Designing a minibinder against hydroxymyristoyl-ACP dehydratase

The target, hydroxymyristoyl-ACP dehydratase from Pandoraea: MTHDATAGGARYAVRDVVRSDHGAIPGHFPEQPVVPAVVILERVMSALAAWNAGARVVHIDHAKFMHVLRPDQAFTITLAREDDAHLRFECTDDDGTRVAAGKCIVQGLAL

The starting 89-residue binder: SEEERRELYRETFEVEARILARIVLEMTGDPEAAEEALAELRANEDRLYRNYNPDRPDLEDLGEPVEIEVGPVRVRLYPNGDVSIEYIR

Predicted complex (target, then binder):
Amino acid sequence: MTHDATAGGARYAVRDVVRSDHGAIPGHFPEQPVVPAVVILERVMSALAAWNAGARVVHIDHAKFMHVLRPDQAFTITLAREDDAHLRFECTDDDGTRVAAGKCIVQGLAL
Amino acid sequence: SEEERRELYRETFEVEARILARIVLEMTGDPEAAEEALAELRANEDRLYRNYNPDRPDLEDLGEPVEIEVGPVRVRLYPNGDVSIEYIR
């Protein structure tokens, strides 16, 4: 669990997990359960709210999903400020494998 | 079977649609826009299912999305399950 960790770079990281009983799992895929993209985006939005409650997302570029995230698999969401209005997110598993990455345009990003 | 696959999609779609509507609420601060997004997603369930291609969920070529516009928000849902959400005032 990480917050207030950023010094000069405006980064935030938090560890999360989507449990296998999450309602979005059955349709993604009955014999090979994976975490759907929309659930990952929801968790990214929650991480932003925890980091910067005043920020409002006005655009989410479509995220690239480079590796499958499975239920009960821990992952880390990293948010990084690129400038006053641009935020990059990245999700990595505990082995360092990049699961997802994308960009958001935000208003009110204080860092 | 295809019947089982369609029914699992229906169950999961409802959860995903509510999540997308919540994201719209957070982006707009407008409960009415969120309810409209949910209603529009539900109205397009069959179209979204027909466009869904789960065989290659991590494809680089996303294909043509289904677009849903609700007030100031545009949602694009791609065949591989990727999404794009834009506040388009």

The binder's first helix lies along the target's G23–P30 loop and the helix bearing V38, E42 and M45. Its third strand pairs with the target's strand at V58–I60. All structures and outcomes here come from computation, not experiment.

1. Q: In the binder's first helix, R22 forms a salt bridge with target E42, and E26 grazes M45 and R56. What do R22Y and E26M do to target engagement? A: Predicted engagement is much weaker, with no reliable pose. Losing the charge pair is a plausible cause, though both replacements may contribute.

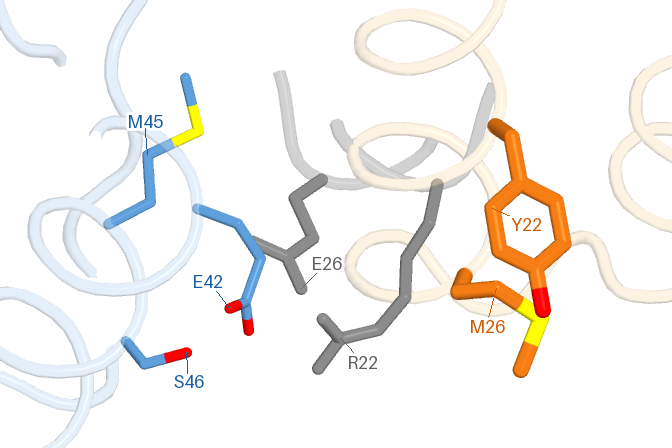
R22Y and E26M near target E42, M45 and S46, with old side chains gray, new ones orange and target residues blue. The close-ups each come from a single predicted structure, whose polar contacts are dashed; the text counts only contacts that most of the models share.

2. Q: Binder M27 touches target R56–V58, loop residue P54 touches F29, and strand residue V83 touches L41. Would the M27E, P54E, V83G variant outcompete the starting design? A: Plausibly not; the predictions are evenly matched, and the start stays. The pose shifts: E27 hydrogen-bonds to target I60's backbone and G83 pairs with F65, while E54 finds no steady partner and binder I85 loses its pairing. Gains seem to cancel losses.

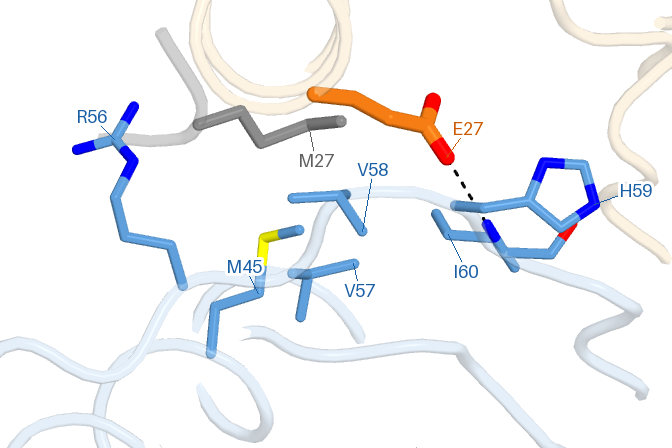
M27E beside target M45 and R56–I60.

3. Q: Binder I19 rests on target V38 and E42, S84 brushes I60 and H62, and I85 pairs with I60. Does the I19E, S84T, I85Y variant hold on more tightly? A: Seemingly not; its predicted grip loosens greatly, and its placement is uncertain. Glutamate could repel target E42, and tyrosine could crowd the strand junction.

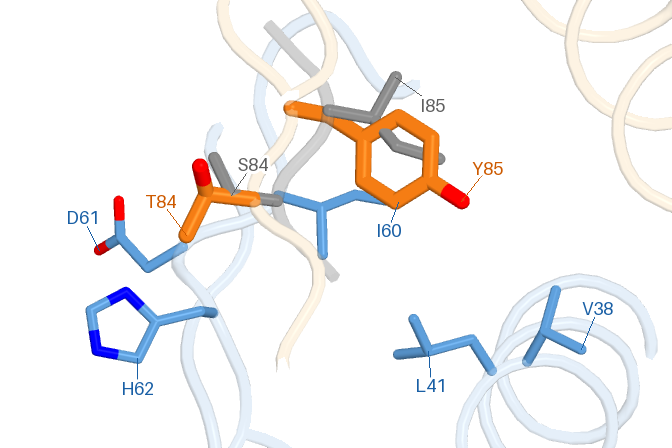
I85Y and S84T, overlaid on the earlier pose, near target V38, L41 and I60–H62.

4. Q: Binder L8 touches target P30, T12 hydrogen-bonds to G27's backbone, and E16 bonds to H28. What follows from L8F, T12I and E16P? A: Engagement is predicted to be far weaker, and no dependable complex emerges. Isoleucine lacks threonine's hydroxyl, and proline probably disrupts the helix.

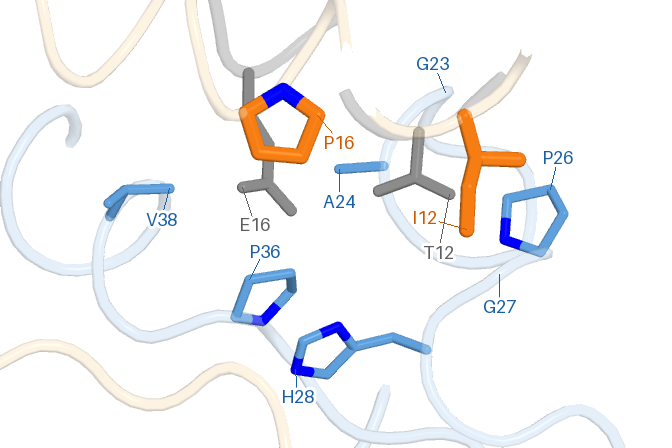
T12I and E16P near target G23, A24, P26–H28, P36 and V38.

5. Q: Binder L20 leans on target V38, while loop residue N53 has no steady contact. Would the L20S, N53P variant outcompete the starting design? A: Yes, the prediction favors it, making it the best design so far. The pose shifts, S20 only grazes V38, and P53 stays clear of the target. The contacts do not explain the gain; proline may stiffen the loop.

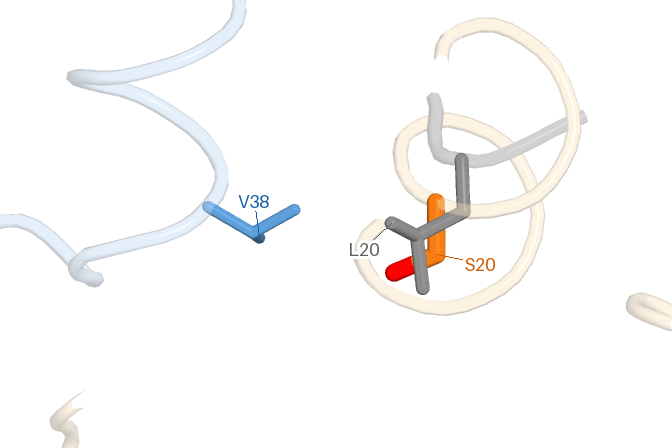
L20S beside target V38.

6. Q: Binder L8 now touches target P26 and G27, P54 skims G27, F29 and P30, and R56 skims E31. Does the L8A, P54L, R56K variant hold on more tightly? A: Seemingly not; its modelled grip loosens. A8 hardly reaches the loop, L54 loses contact and K56 just brushes Q32, suggesting that the target's loop is less well covered.

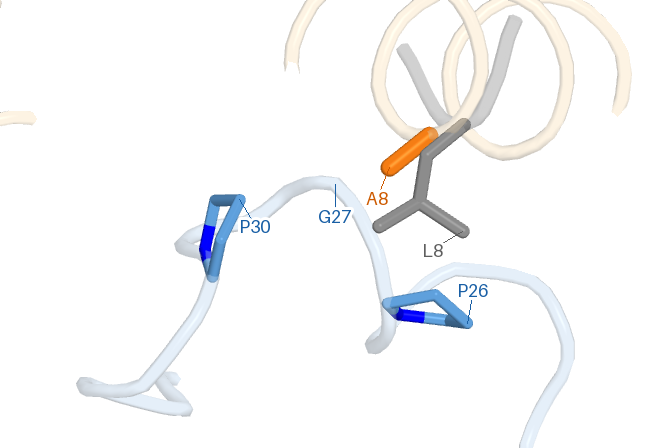
L8A beside target P26, G27 and P30.

7. Q: Binder T12 bonds to target G27, I23 touches M45, and strand residue D82 grazes A37. How do T12Q, I23L and D82M affect engagement? A: It is predicted to fall sharply, leaving no trustworthy pose. The short, branched side chains at 12 and 23 may fit best, but the three effects cannot be separated.

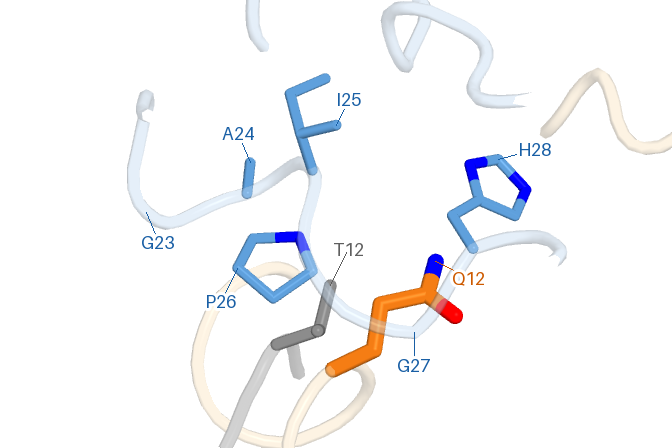
T12Q beside target G23–H28.

8. Q: Binder T12 meets target A24 and G27, and V15 meets G23 and A24. Would the T12F, V15L variant outcompete the best design so far? A: No, it is predicted to lose heavily. L15 keeps the same partners, and F12 spreads onto H28 and P36 but gives up the hydrogen bond to G27. Extra bulk apparently cannot substitute for that polar anchor.

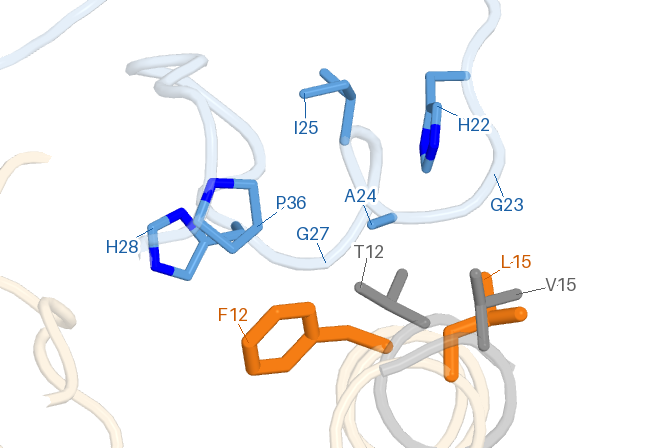
T12F and V15L near target H22–I25, G27, H28 and P36.

9. Q: Binder T28, in the first helix, brushes target R56, and the binder's own R56 brushes target E31. Does the T28Q, R56E variant hold on more tightly? A: Seemingly not; the predicted grip is far looser, and the pose unresolved. Such light contacts explain little, although E56 might repel target E31.

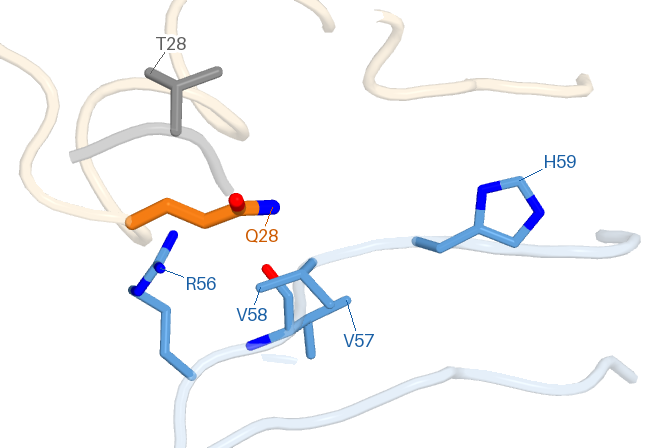
T28Q, overlaid on the earlier pose, beside target R56–H59.

10. Q: Binder S20 grazes target V38, and strand residue Y87 lies against V58 and H59. What do S20Y and Y87R do to engagement? A: Predicted engagement strengthens, and this becomes the best design so far. Y20 settles onto V38, while R87 adds backbone pairing with V58, and binder Y78 and D82 reach target H62. Covering a hydrophobic valine and extending the pairing could both help.

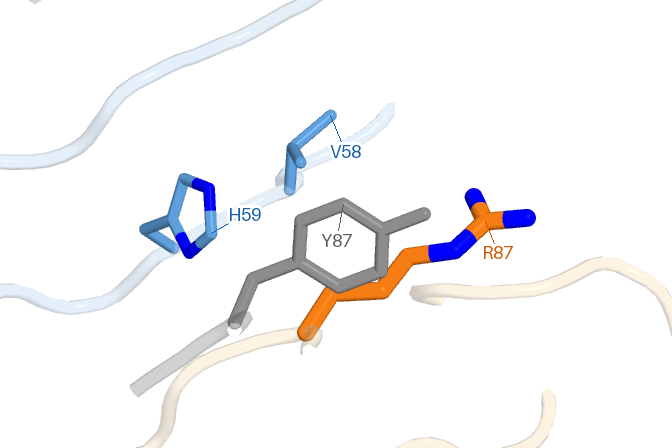
Y87R beside target V58 and H59.

11. Q: Binder T12 still bonds to target G27, and S84 skims I60–H62. Would the T12Q, S84Q variant outcompete the best design so far? A: No, it would be expected to lose. Q84 remains peripheral, while Q12 touches H28 but drops the bond to G27. That loss is the likelier cause, suggesting polarity alone is insufficient at 12.

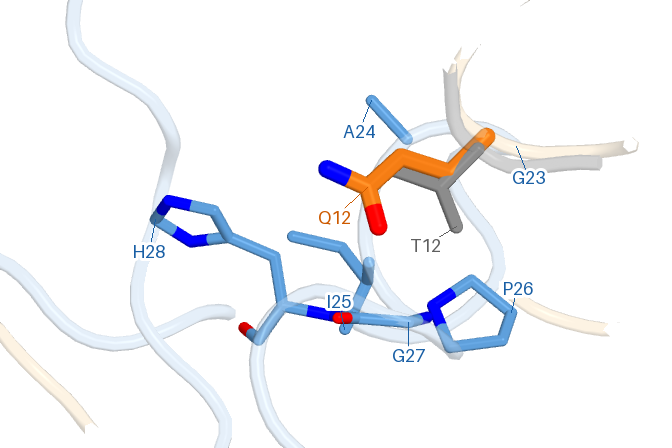
T12Q beside target G23–H28.

12. Q: Binder Y9 grazes target G27, T12 bonds to it, and R87 runs along V58 and H59. Does the Y9H, T12L, R87A variant hold on more tightly? A: Seemingly not; the computed grip loosens. H9 loses contact and L12 merely skims P26. A87 keeps the pairing with V58 but not the bond to H59. Retreat from the loop probably contributes.

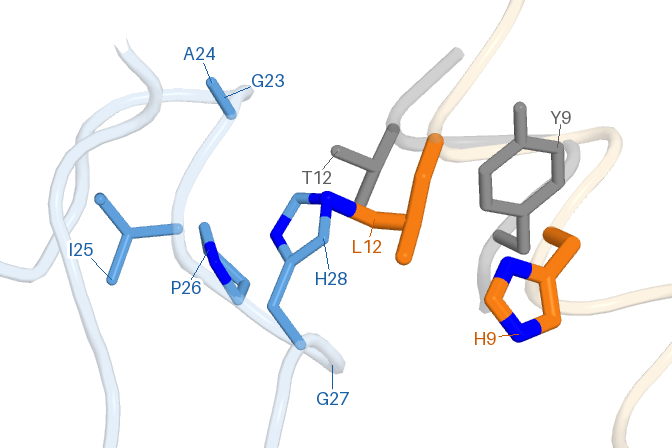
T12L and Y9H beside target G23–H28.

13. Q: Binder Y20 covers target V38, and T28 brushes target R56. What follows from Y20F and T28S? A: Predicted engagement is about the same, so neither is kept. Both new residues retain the old contacts, suggesting that tyrosine's hydroxyl is dispensable.

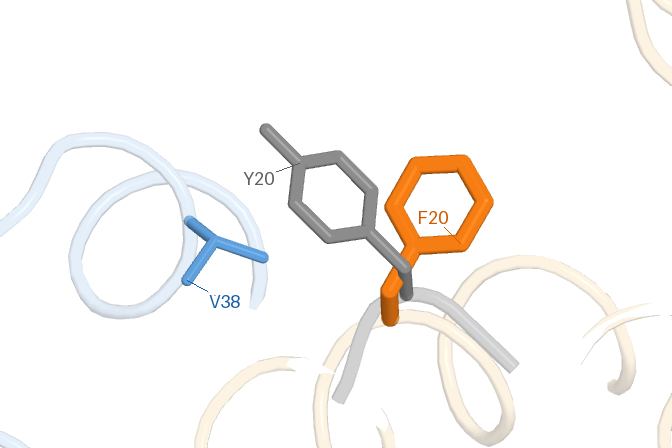
Y20F beside target V38.

14. Q: Binder E16 touches target P36 and V38, I19 touches V38 and E42, and strand residue E86 touches H59. Would the E16L, I19R, E86R variant outcompete the best design so far? A: Yes, it is predicted to, and it takes over. L16 rests on P36, R19 keeps its contacts and forms a salt bridge with E42, and R86 forms one with D61. Binder T12 now bonds to P26's backbone. Matching the target's acidic residues probably helps, though no replacement is tested alone.

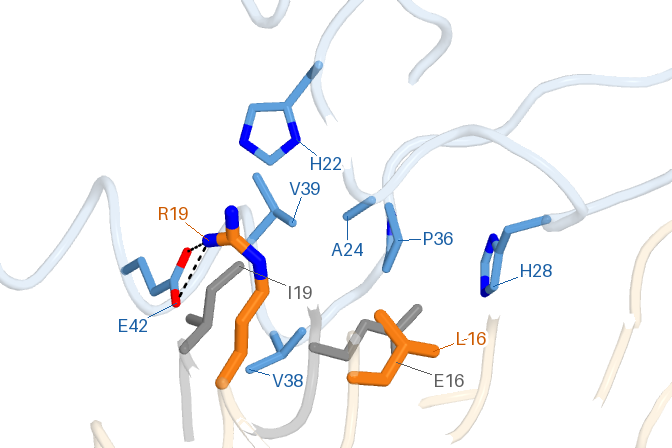
I19R and E16L near target H22, A24, H28, P36, V38, V39 and E42.

15. Q: Binder loop residue L62 touches target H62, while V83 touches L41 and pairs with A63. Does the L62V, V83A variant hold on more tightly? A: Seemingly not; its predicted grip slackens. The pairing survives, but both shorter side chains lose their partners. Lost packing may be responsible, here without the compensation seen alongside V83G.

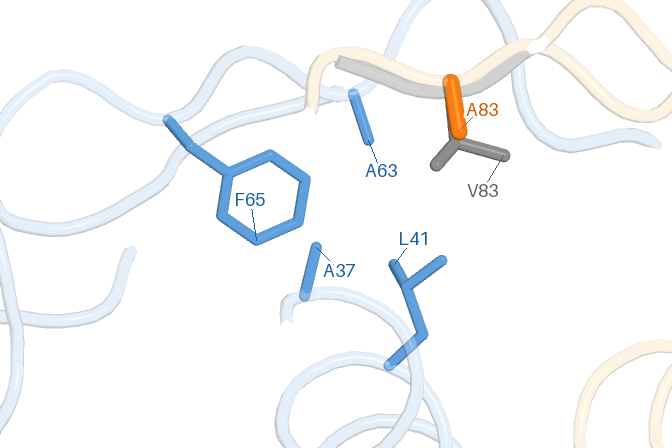
V83A near target A37, L41, A63 and F65.

16. Q: Binder Y20 covers target V38, loop residue D55 grazes Q32, and R86 bridges to D61. How do Y20L, D55G and R86E affect engagement? A: It is predicted to weaken. L20 only skims V38, G55 skims F29, and E86 keeps H59 but loses D61. Placing an acid near an acid probably hurts, as may removing the ring.

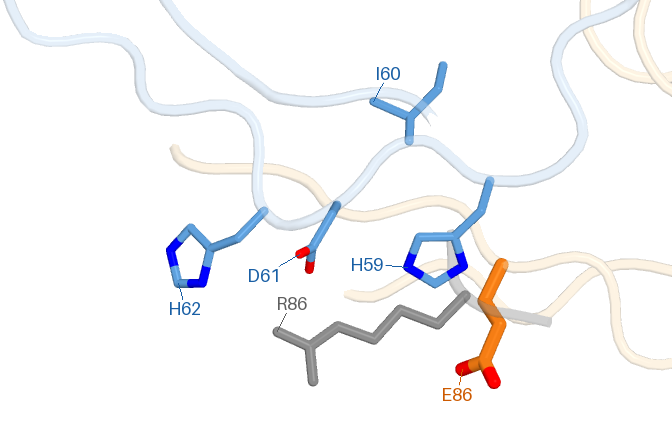
R86E beside target H59–H62.

17. Q: Binder I23 lies against target E42 and M45, and loop residue L59 against M66. Would the I23F, L59M variant outcompete the best design so far? A: No, it is predicted to lose by a wide margin. F23 also reaches L41 and I60, but M59 loses contact, and binder R86's salt bridge and R87's bond to H59 disappear. The ring may wedge the strands apart.

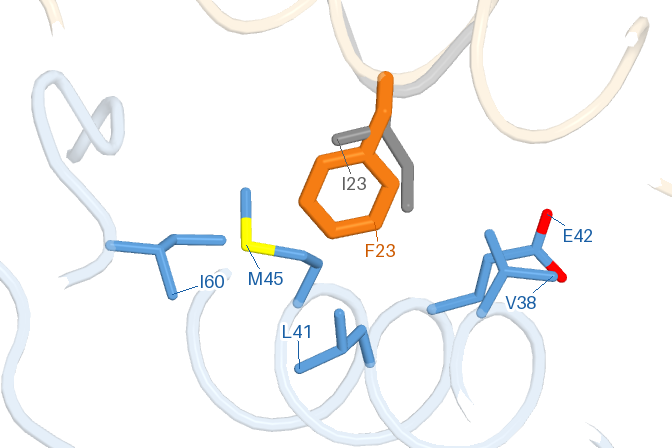
I23F among target V38, L41, E42, M45 and I60.

18. Q: Binder T12 bonds to target P26, and Y78, in the second strand, touches H62. Does the T12E, Y78S variant hold on more tightly? A: Seemingly not; the modelled grip is much looser. E12 bonds to G27 and H28 instead, while S78 loses the target. Burying a charge or uncovering H62 could outweigh the new bonds.

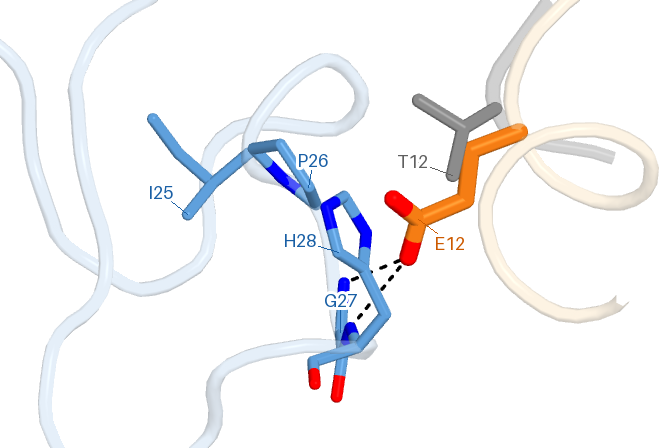
T12E beside target I25–H28.

The best design overall is variant 14, carrying E16L, I19R, S20Y (originally L20), N53P, E86R and Y87R. It is predicted to bind far better than the start, with a confidently modelled interface.

Its sequence: SEEERRELYRETFEVLARRYARIVLEMTGDPEAAEEALAELRANEDRLYRNYPPDRPDLEDLGEPVEIEVGPVRVRLYPNGDVSIRRIR

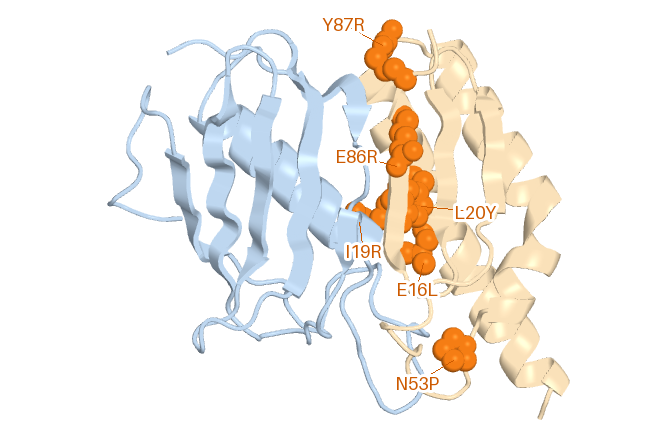
The final complex, with the target pale blue, the binder pale orange and side chains that differ from the start as orange spheres.

What does this target want? The predictions favor a helix across its loop and helix, plus a strand whose backbone pairs with its own around I60 and A63. They favor binder arginines at 19 and 22 facing target E42, and at 86 facing D61. Threonine suits position 12, bonding to the loop's backbone; every variant replacing it fares worse, though always with other changes. Nonpolar packing is favored from binder L8 and L16 to target P30 and P36, an aromatic ring at 20 to V38, I23 to M45, V83 to L41, and L62 and Y78 to H62. The predictions disfavor acids facing E42 or D61, extra bulk at 12 or 23, proline within the helix, and trimming side chains without gaining contacts elsewhere.